Let's begin with a nanobody and the way it sits on its target, a DUF7768 domain-containing protein from Bacillota.

Here is the target: MKHEKLVYICSPLKGDVEKNILRAKRYCRFAYSKGFIPIAPHIIFTSFLDDDNQDERQDGMQMGLKLLLKCHEIWVFGDVVSEGMVIEIKMAKNYRIPIRRFNAFCDEVEGDILCLKTME

And here is our starting binder: QVQLVESGGGMVQPGGSLRLSCAASGFTSSNSLDSWVRRAPGKGPEWVSYIIHRSGTTIYADSVKGRFTISRDNAKNTLYLQMNSLKPEDTALYYCARDDFTADGFREYWGQGTQVTVSS

Structure prediction before any mutation:
């Protein structure tokens, strides 16, 4: 059955925000092509929340985590994780939400998610 | 050699307060994600709160917002959870956890847990 399962798109935002949003859209397209409903709160929330406002950044993070808990899987993209991505990965582990790892070219990779570099 | 030790649990009446502590030793990392997670009888783990060591960013579960406060004493390398206005629903085994950010990724460590019981 196509497009019945939700997948949380976990990818960087901070840094080069415009490029990171474009990459996240590509990841959403990839999940769609695999028959999933992609959920990418970091793309959506940046359209109306100010990431430089600490309260709004906090609210965006908390709303994203609520959406993660409604997803069937979390897909982590790239070879670097942000502090926000670590929180999402930790939440998924605590609630036993399956985690799948992909590189920036959307090739599924094997390996411990805990071996990813953290960005500051 | 690394160790997390919780303390401060106990029995308390509804409306009461408790302060949990988690003493960390042997860690050399400069940044981490510290958290409290609880497990109520017959239920799976529920995250309570996160704090990022370096930025001080805090996140709370909706069920504890306004009642619980997570904090760190960096000099003592100790994580705290101040729990006010306690309810019977807060009865659980409370664990501290630490995800150290290292050059090669992030590593998860857990304490043994401390019991909190809220009953009349």
């Amino acid at each position: 059955m196509k497009h019945e399962k939700l997948v949380y798109i976990c990818s960087p935002l901070k840094g080069d925000v415009e490029k990171n949003i474009l990459r996240a859209k590509r990841y959403c397209r990839f999940a769609y092509s695999k028959g999933f409903i992609p959920i990418a709160p970091h793309i959506i929330f940046t359209s109306f929340l100010d990431d430089d406002n600490q309260d709004e950044r906090q609210d965006g993070m908390q709303m994203g985590l609520k959406l993660l808990l409604k997803c069937h899987e979390i897909w982590v993209f790239g070879d670097v994780v942000s502090e926000g991505m670590v929180i999402e990965i930790k939440m998924a582990k605590n609630y036993r939400i399956p985690i799948r790892r992909f590189n920036a070219f959307c090739d599924e990779v094997e390996g411990d998610i805990l071996c990813l570099k953290t960005m500051e | 050699q690394v160790q997390l030790v919780e303390s401060g649990g106990g029995m308390v009446q509804p409306g009461g307060s408790l302060r949990l502590s988690c003493a960390a030793s042997g860690f050399t990392s400069s940044n981490s994600l510290d958290s409290w997670v609880r497990r109520a009888p017959g239920k799976g783990p529920e995250w309570v709160s996160y704090i990022i060591h370096r930025s001080g960013t805090t996140i709370y579960a909706d069920s504890v917002k306004g009642r619980f406060t997570i904090s760190r004493d960096n000099a003592k390398n100790t994580l705290y959870l101040q729990m006010n206005s306690l309810k019977p629903e807060d009865t659980a085994l409370y664990y501290c956890a630490r995800d150290d950010f290292t050059a090669d990724g992030f590593r998860e460590y857990w304490g043994q847990g401390t019991q909190v019981t809220v009953s009349s």

We number residues sequentially along each chain, without an antibody scheme. Every structure and every change in binding here is computed, not measured.

The binder lies across a mostly helical surface. Its L33, Y50, I52 and I59 gather around target I87, while its D99 and E108 form salt bridges with target K90. From CDR3, F101 and F106 reach toward the end of the target chain. We compare each mutant with the best design so far, which we call the reference.

## Mutant 1: A97E

Binder A97, at the base of CDR3, just grazes target K90. The predicted consequence of A97E for binding is a large loss. No reliable pose emerges, so we have no new contacts to inspect. Perhaps glutamate is too large or too charged for the foot of this loop.

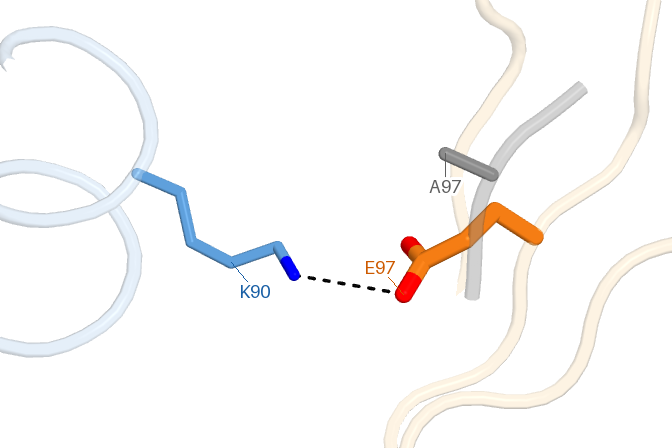
Here is A97E beside target K90, with the old side chain gray, the new one orange and target residues blue. Each close-up shows one of several predicted models, with close polar atoms joined by dashes; the text follows the consensus of the predictions, so the two can differ.

## Mutant 2: F101T

In CDR3, F101 rests against target V86 and T118. If we apply F101T, binding is predicted to go down sharply. The binder finds no convincing placement, suggesting that a small, polar threonine cannot replace the ring's broad nonpolar surface.

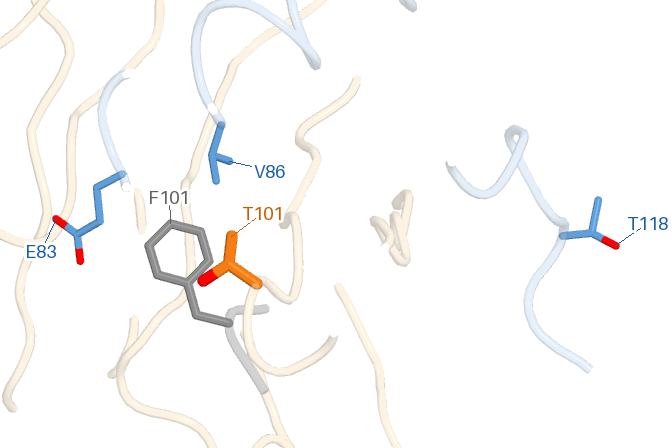
We see F101T with target E83, V86 and T118.

## Mutant 3: F106V

Further along CDR3, F106 contacts target V81, V86, I89 and L114, and its backbone hydrogen-bonds to that of L114. If F106V is made, the binder is expected to bind better. Valine keeps only the packing and backbone bond with L114. Fewer contacts don't explain a gain, though a compact side chain may let the loop settle more easily. This becomes our reference.

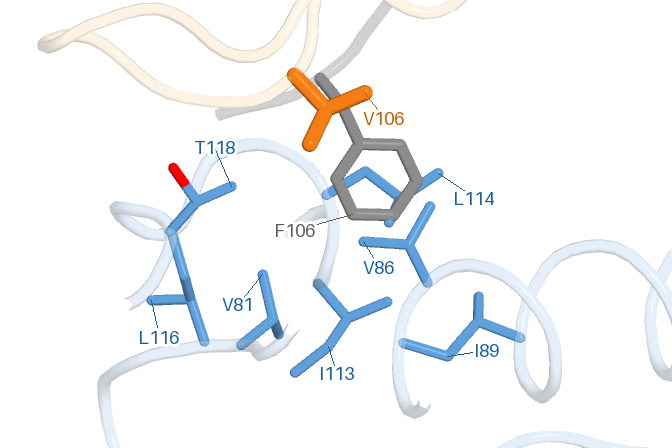
F106V appears among target residues including V81, V86, I89 and L114.

## Mutant 4: F101K

The ring of F101 now lies against target E83, V86 and T118. For the F101K mutant, predicted binding strength shrinks greatly, and no dependable pose remains. You might imagine lysine pairing with E83, but a flexible, charged chain seems a poor substitute for the ring.

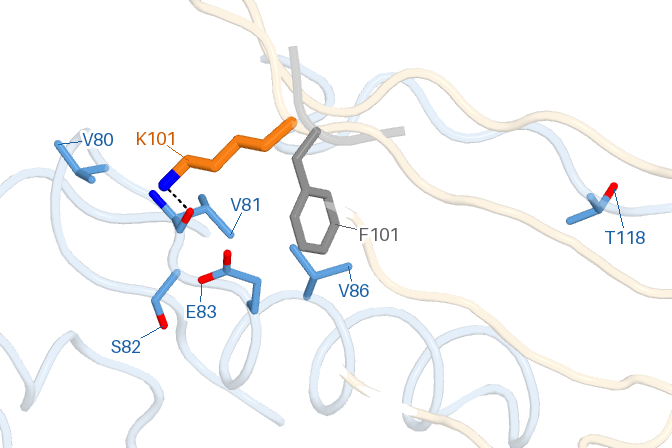
F101K is shown with target neighbors including E83, V86 and T118.

## Mutant 5: T57L+F101K+G105I

Here F101K comes with mutations at T57 in CDR2, which brushes target R57 and Q58, and G105 in CDR3, which skims target L114 through L116. If you make all three, modelled binding goes down steeply. The pose is again uncertain. F101K could account for that alone, so we learn little about its companions.

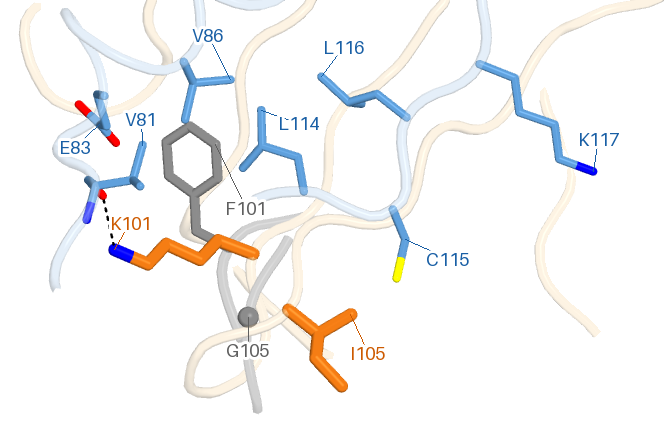
This view shows F101K and G105I, with target E83, V86 and L114 through K117.

## Mutant 6: L33Q+V106L

L33 in CDR1 leans on target I87, and V106 holds target L114. The computed effect of L33Q+V106L is a loss of binding. Both new side chains keep those partners, but the backbone bond to L114 goes, as does binder N31's hydrogen bond to target E83. A polar amide beside I87 may be costly, though we can't separate the mutations.

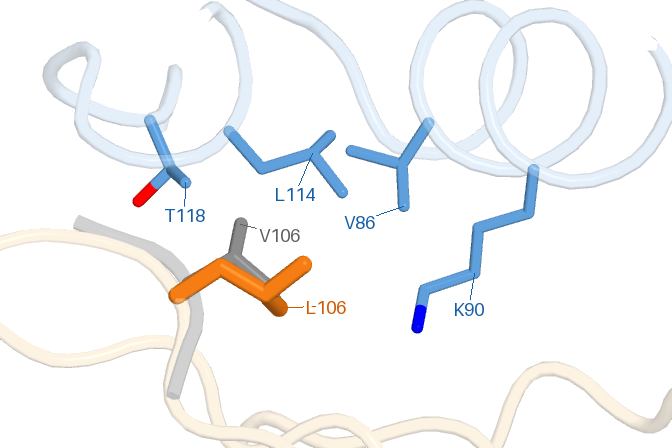
Here is V106L with target V86, K90, L114 and T118.

## Mutant 7: R54N+V106R

In the reference, R54 in CDR2 only grazes target E83, while V106 sits against target L114. Apply R54N+V106R, and predicted binding stays about flat. The pose shifts, and R106 still touches L114, but loses the backbone bond and approaches the like charge of target K90. New packing by binder L33, S55 and T57 may compensate. We keep the reference.

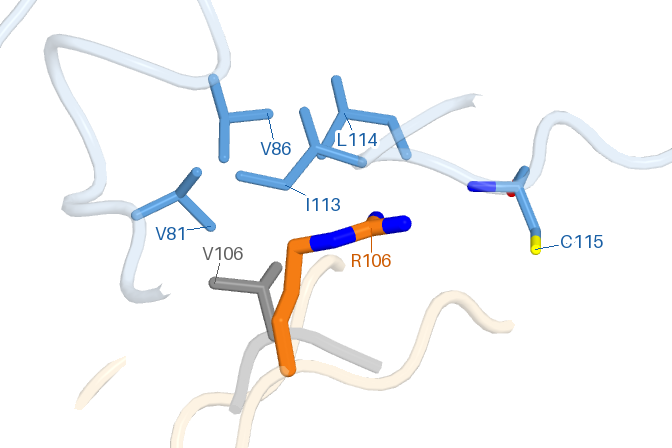
V106R appears near target V81, V86 and L114, with the old binder laid onto the new pose.

## Mutant 8: Y50N+I59V

In CDR2, Y50 contacts target K90 and M91 and hydrogen-bonds to N94, while I59 meets target L65 and I87. With Y50N+I59V, the binder is expected to bind about equally well. N50 hardly reaches the target and V59 keeps only L65, so the lost contacts seem dispensable here. The reference stands.

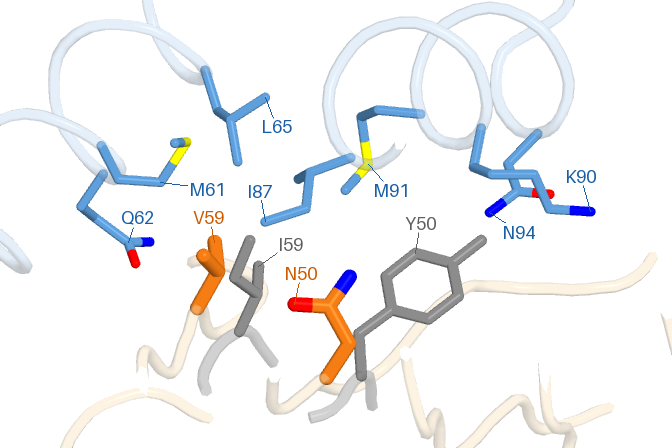
We see Y50N and I59V with target residues including L65, I87, M91 and N94.

## Mutant 9: S55G+A103Y+V106Y

S55 in CDR2 lightly touches target Q54 and E83, A103 in CDR3 brushes target K117, and V106 holds target L114. For this mutant, computed binding strength shrinks dramatically. The pose shifts, Y103 finds no lasting partner, and Y106 adds target V86 but loses the backbone bond to L114. Two bulky rings may crowd CDR3, or glycine may loosen CDR2.

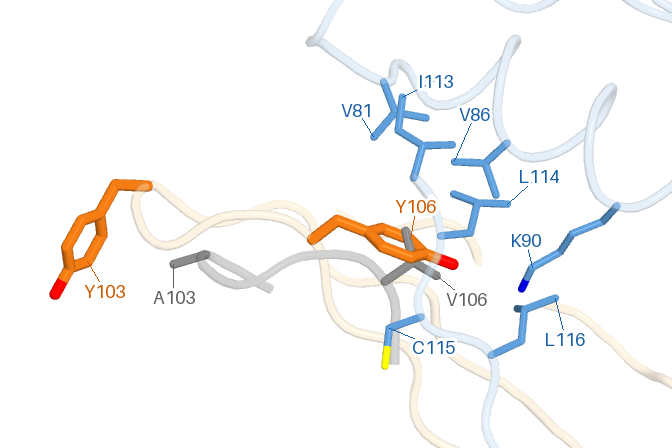
V106Y and A103Y are drawn with target residues including V86, K90 and L114.

## Mutant 10: N31D+T102I+D104Y

N31 in CDR1 hydrogen-bonds to target E83, while T102 and D104 in CDR3 skim target T118 and C115, respectively. If you make these mutations, predicted binding falls a long way. I102 gains a backbone hydrogen bond to T118 and Y104 stays peripheral, but D31 puts negative charge near target E83 and E120. That repulsion is a plausible cause.

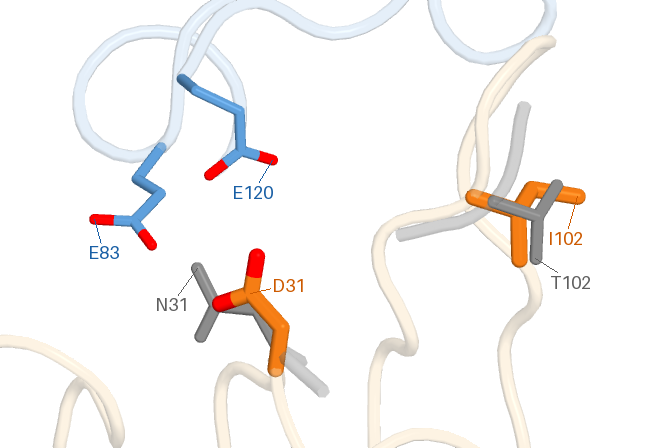
Here are N31D and T102I, with target E83 and E120.

## Mutant 11: H53S+T57F

Back in CDR2, H53 has no lasting target contact, and T57 only brushes target R57 and Q58. The predicted consequence of H53S+T57F is a gain in binding. S53 still has no steady partner, but F57 nestles among target Q58, M61, Q62, L65 and I87. Covering that partly greasy patch probably helps, although the mutations aren't tested apart. We carry both forward alongside F106V.

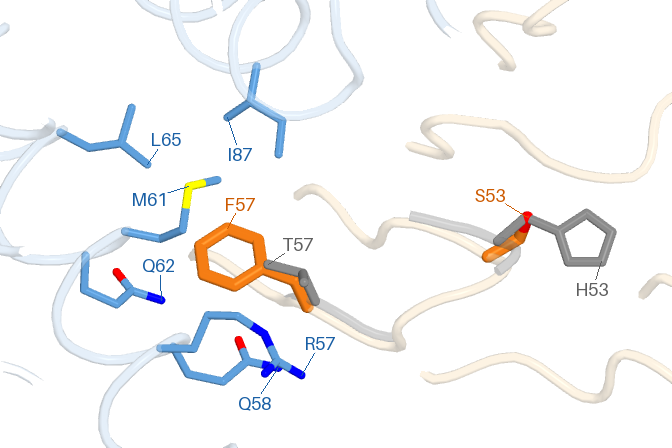
T57F and H53S appear with target R57, Q58, M61, Q62, L65 and I87.

## Mutant 12: N31K+T102Q+A103G

N31 bonds to target E83, T102 now makes a backbone hydrogen bond to target T118, and A103 grazes target K117 and T118. If we apply these mutations, binding is expected to go up. K31 lies along E83 and hydrogen-bonds to the backbone of target M119. Q102 gives up its bond, while G103 pairs backbone to backbone with T118. Lysine likely suits this acidic neighborhood, and glycine may let the loop approach more closely. All three join the reference.

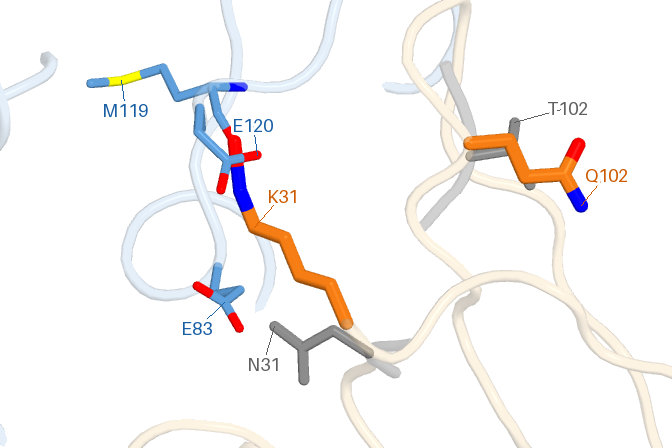
We see N31K and T102Q with target E83, M119 and E120.

## Mutant 13: Y50F+S55G+G105R

Y50 contacts target I87, K90, M91 and N94, S55 now makes backbone hydrogen bonds to target Q54 and Q58, and G105 skirts the target around C115. With these mutations, the binder is predicted to bind far worse. F50 cannot bond to N94, G55 disengages, and R105 scarcely reaches C115. CDR3 also loses its backbone pairing with target L114 and T118. Since mutant 8 tolerates losing the N94 bond, disturbed loops seem the likelier cause.

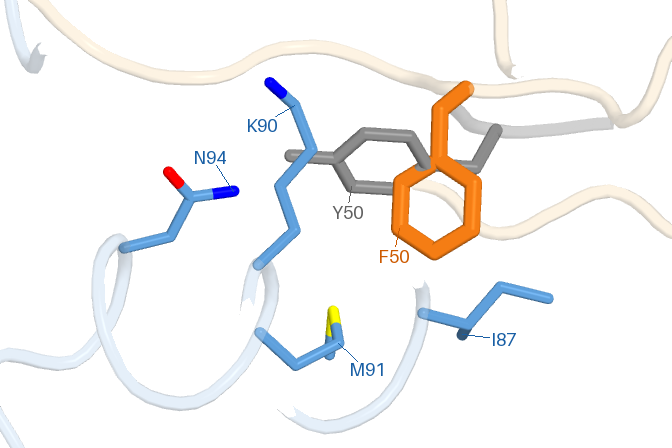
Here is Y50F with target I87, K90, M91 and N94.

## Mutant 14: S55D+E108Q

S55 bonds to target Q54 and Q58, and E108 in CDR3 forms a salt bridge with target K90. For S55D+E108Q, modelled binding strength shrinks. D55 trades its bonds for a salt bridge with target R57, neutral Q108 loses the bridge to K90, and binder G103 loses its bonds to target T118. The new charge pair apparently cannot repay those losses.

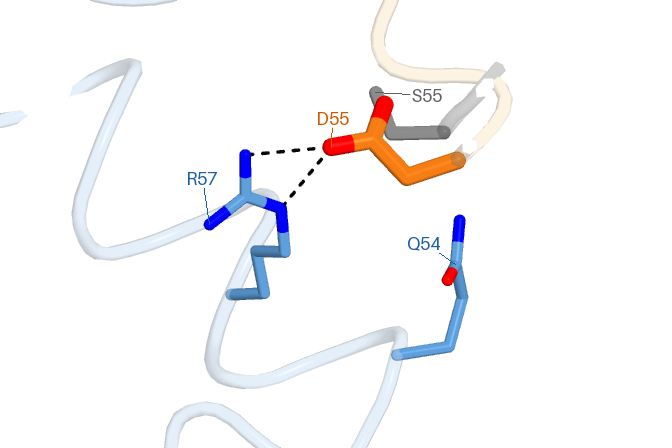
S55D is shown beside target Q54 and R57.

## Mutant 15: S32K

S32 in CDR1 makes only glancing contact with target E83. If you make S32K, predicted binding goes down sharply. Lysine forms no salt bridge with E83, and elsewhere binder S55 loses its bond to target Q58, and G103 its backbone pairing with target T118. The long side chain may unsettle neighboring loops.

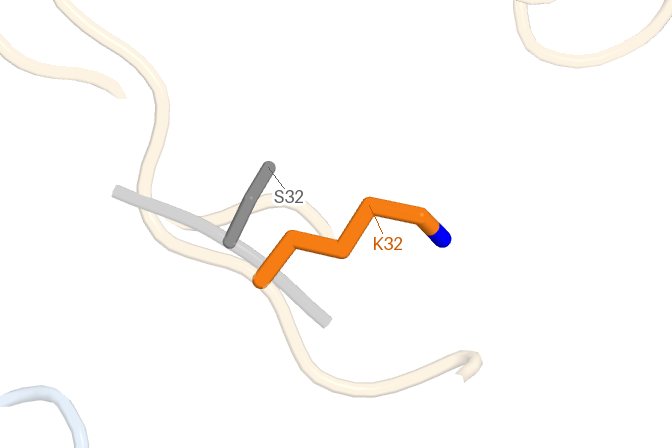
This is S32K, with no target residue close enough to draw.

## Mutant 16: K31T+S55Q

K31 engages target E83 and M119, while S55 bonds to target Q54 and Q58. The computed result of K31T+S55Q is a loss of binding. T31 still touches E83 but no longer bonds to M119, and Q55 exchanges its partners for a hydrogen bond to E83. Either threonine's shorter reach or glutamine's extra bulk could be responsible.

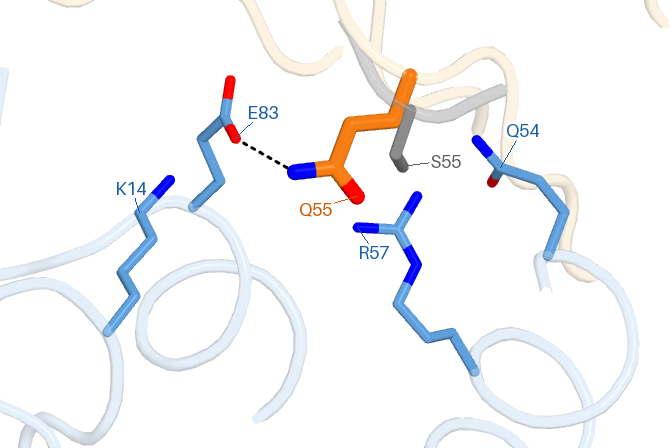
We see S55Q with target K14, Q54, R57 and E83.

## Mutant 17: L33F+F57L+Q102N

L33 rests on target V86 and I87, F57 covers the patch around target M61, and Q102 grazes target T118. Apply these mutations, and binding is expected to drop steeply. F33 adds contact with target K90 and N102 has no steady partner, while L57 leaves the patch for target R57. Uncovering that patch is probably a major cost, consistent with mutant 11.

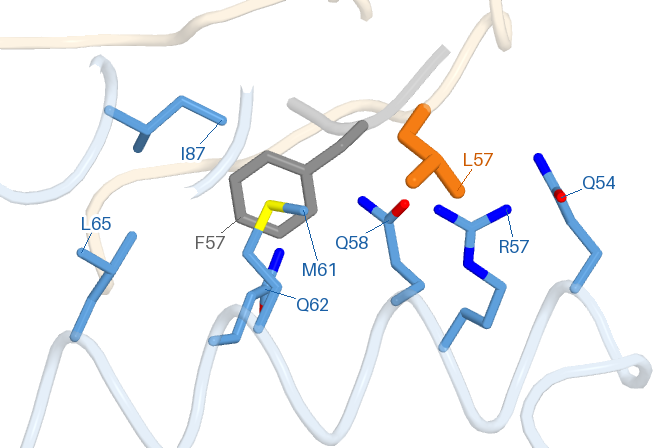
F57L appears with target residues including R57, M61, L65 and I87.

## Mutant 18: R54Q+F101S

R54 now forms a salt bridge with target E120, and F101 lies against target S82, E83, V86 and T118. If R54Q+F101S is made, the binder is predicted to bind much worse. No trustworthy pose emerges, as with every replacement of F101, so losing the ring is the likeliest reason.

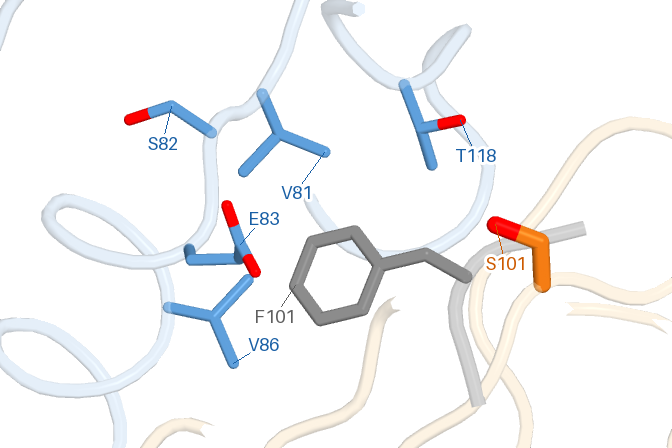
F101S is laid onto the earlier design's pose, beside target V81, S82, E83, V86 and T118.

## What this target wants

Our best design is mutant 12, carrying N31K+H53S+T57F+T102Q+A103G+F106V, and it is predicted to bind far better than the start.

Here is its sequence: QVQLVESGGGMVQPGGSLRLSCAASGFTSSKSLDSWVRRAPGKGPEWVSYIISRSGFTIYADSVKGRFTISRDNAKNTLYLQMNSLKPEDTALYYCARDDFQGDGVREYWGQGTQVTVSS

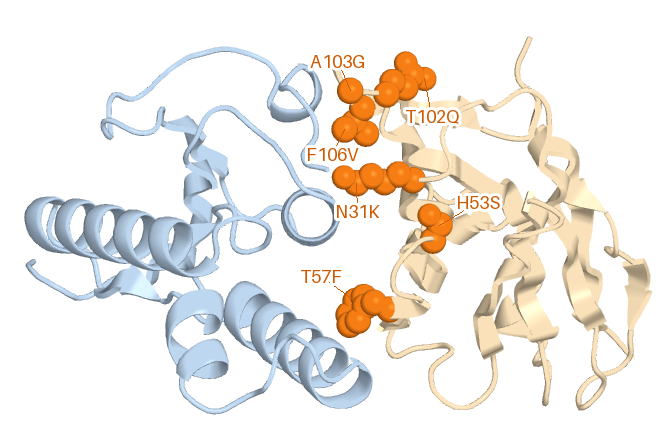
The whole final complex shows the target in pale blue and the binder in pale orange, with side chains that differ from the start as orange spheres.

So what do the predictions favor? First, they favor phenylalanine at binder position 101, against target V86 and T118, and at 57, over target M61, L65 and I87. The evidence is firmest for 101, where we have single mutations.

They also favor compact residues where backbone hydrogen bonds form: binder V106 at target L114, G103 at target T118, and S55 at target Q54 and Q58. Of these, only valine's benefit is isolated. Charges should complement the target, with binder K31 near E83, and D99 and E108 facing K90. Positions 50 and 59 appear more forgiving.

Finally, the predictions argue against giving up either ring, putting an acid at 31 or 97, or putting lysine at 32. An opposite charge nearby is not enough: a side chain seems to help only when the surrounding loops can still sit against the target.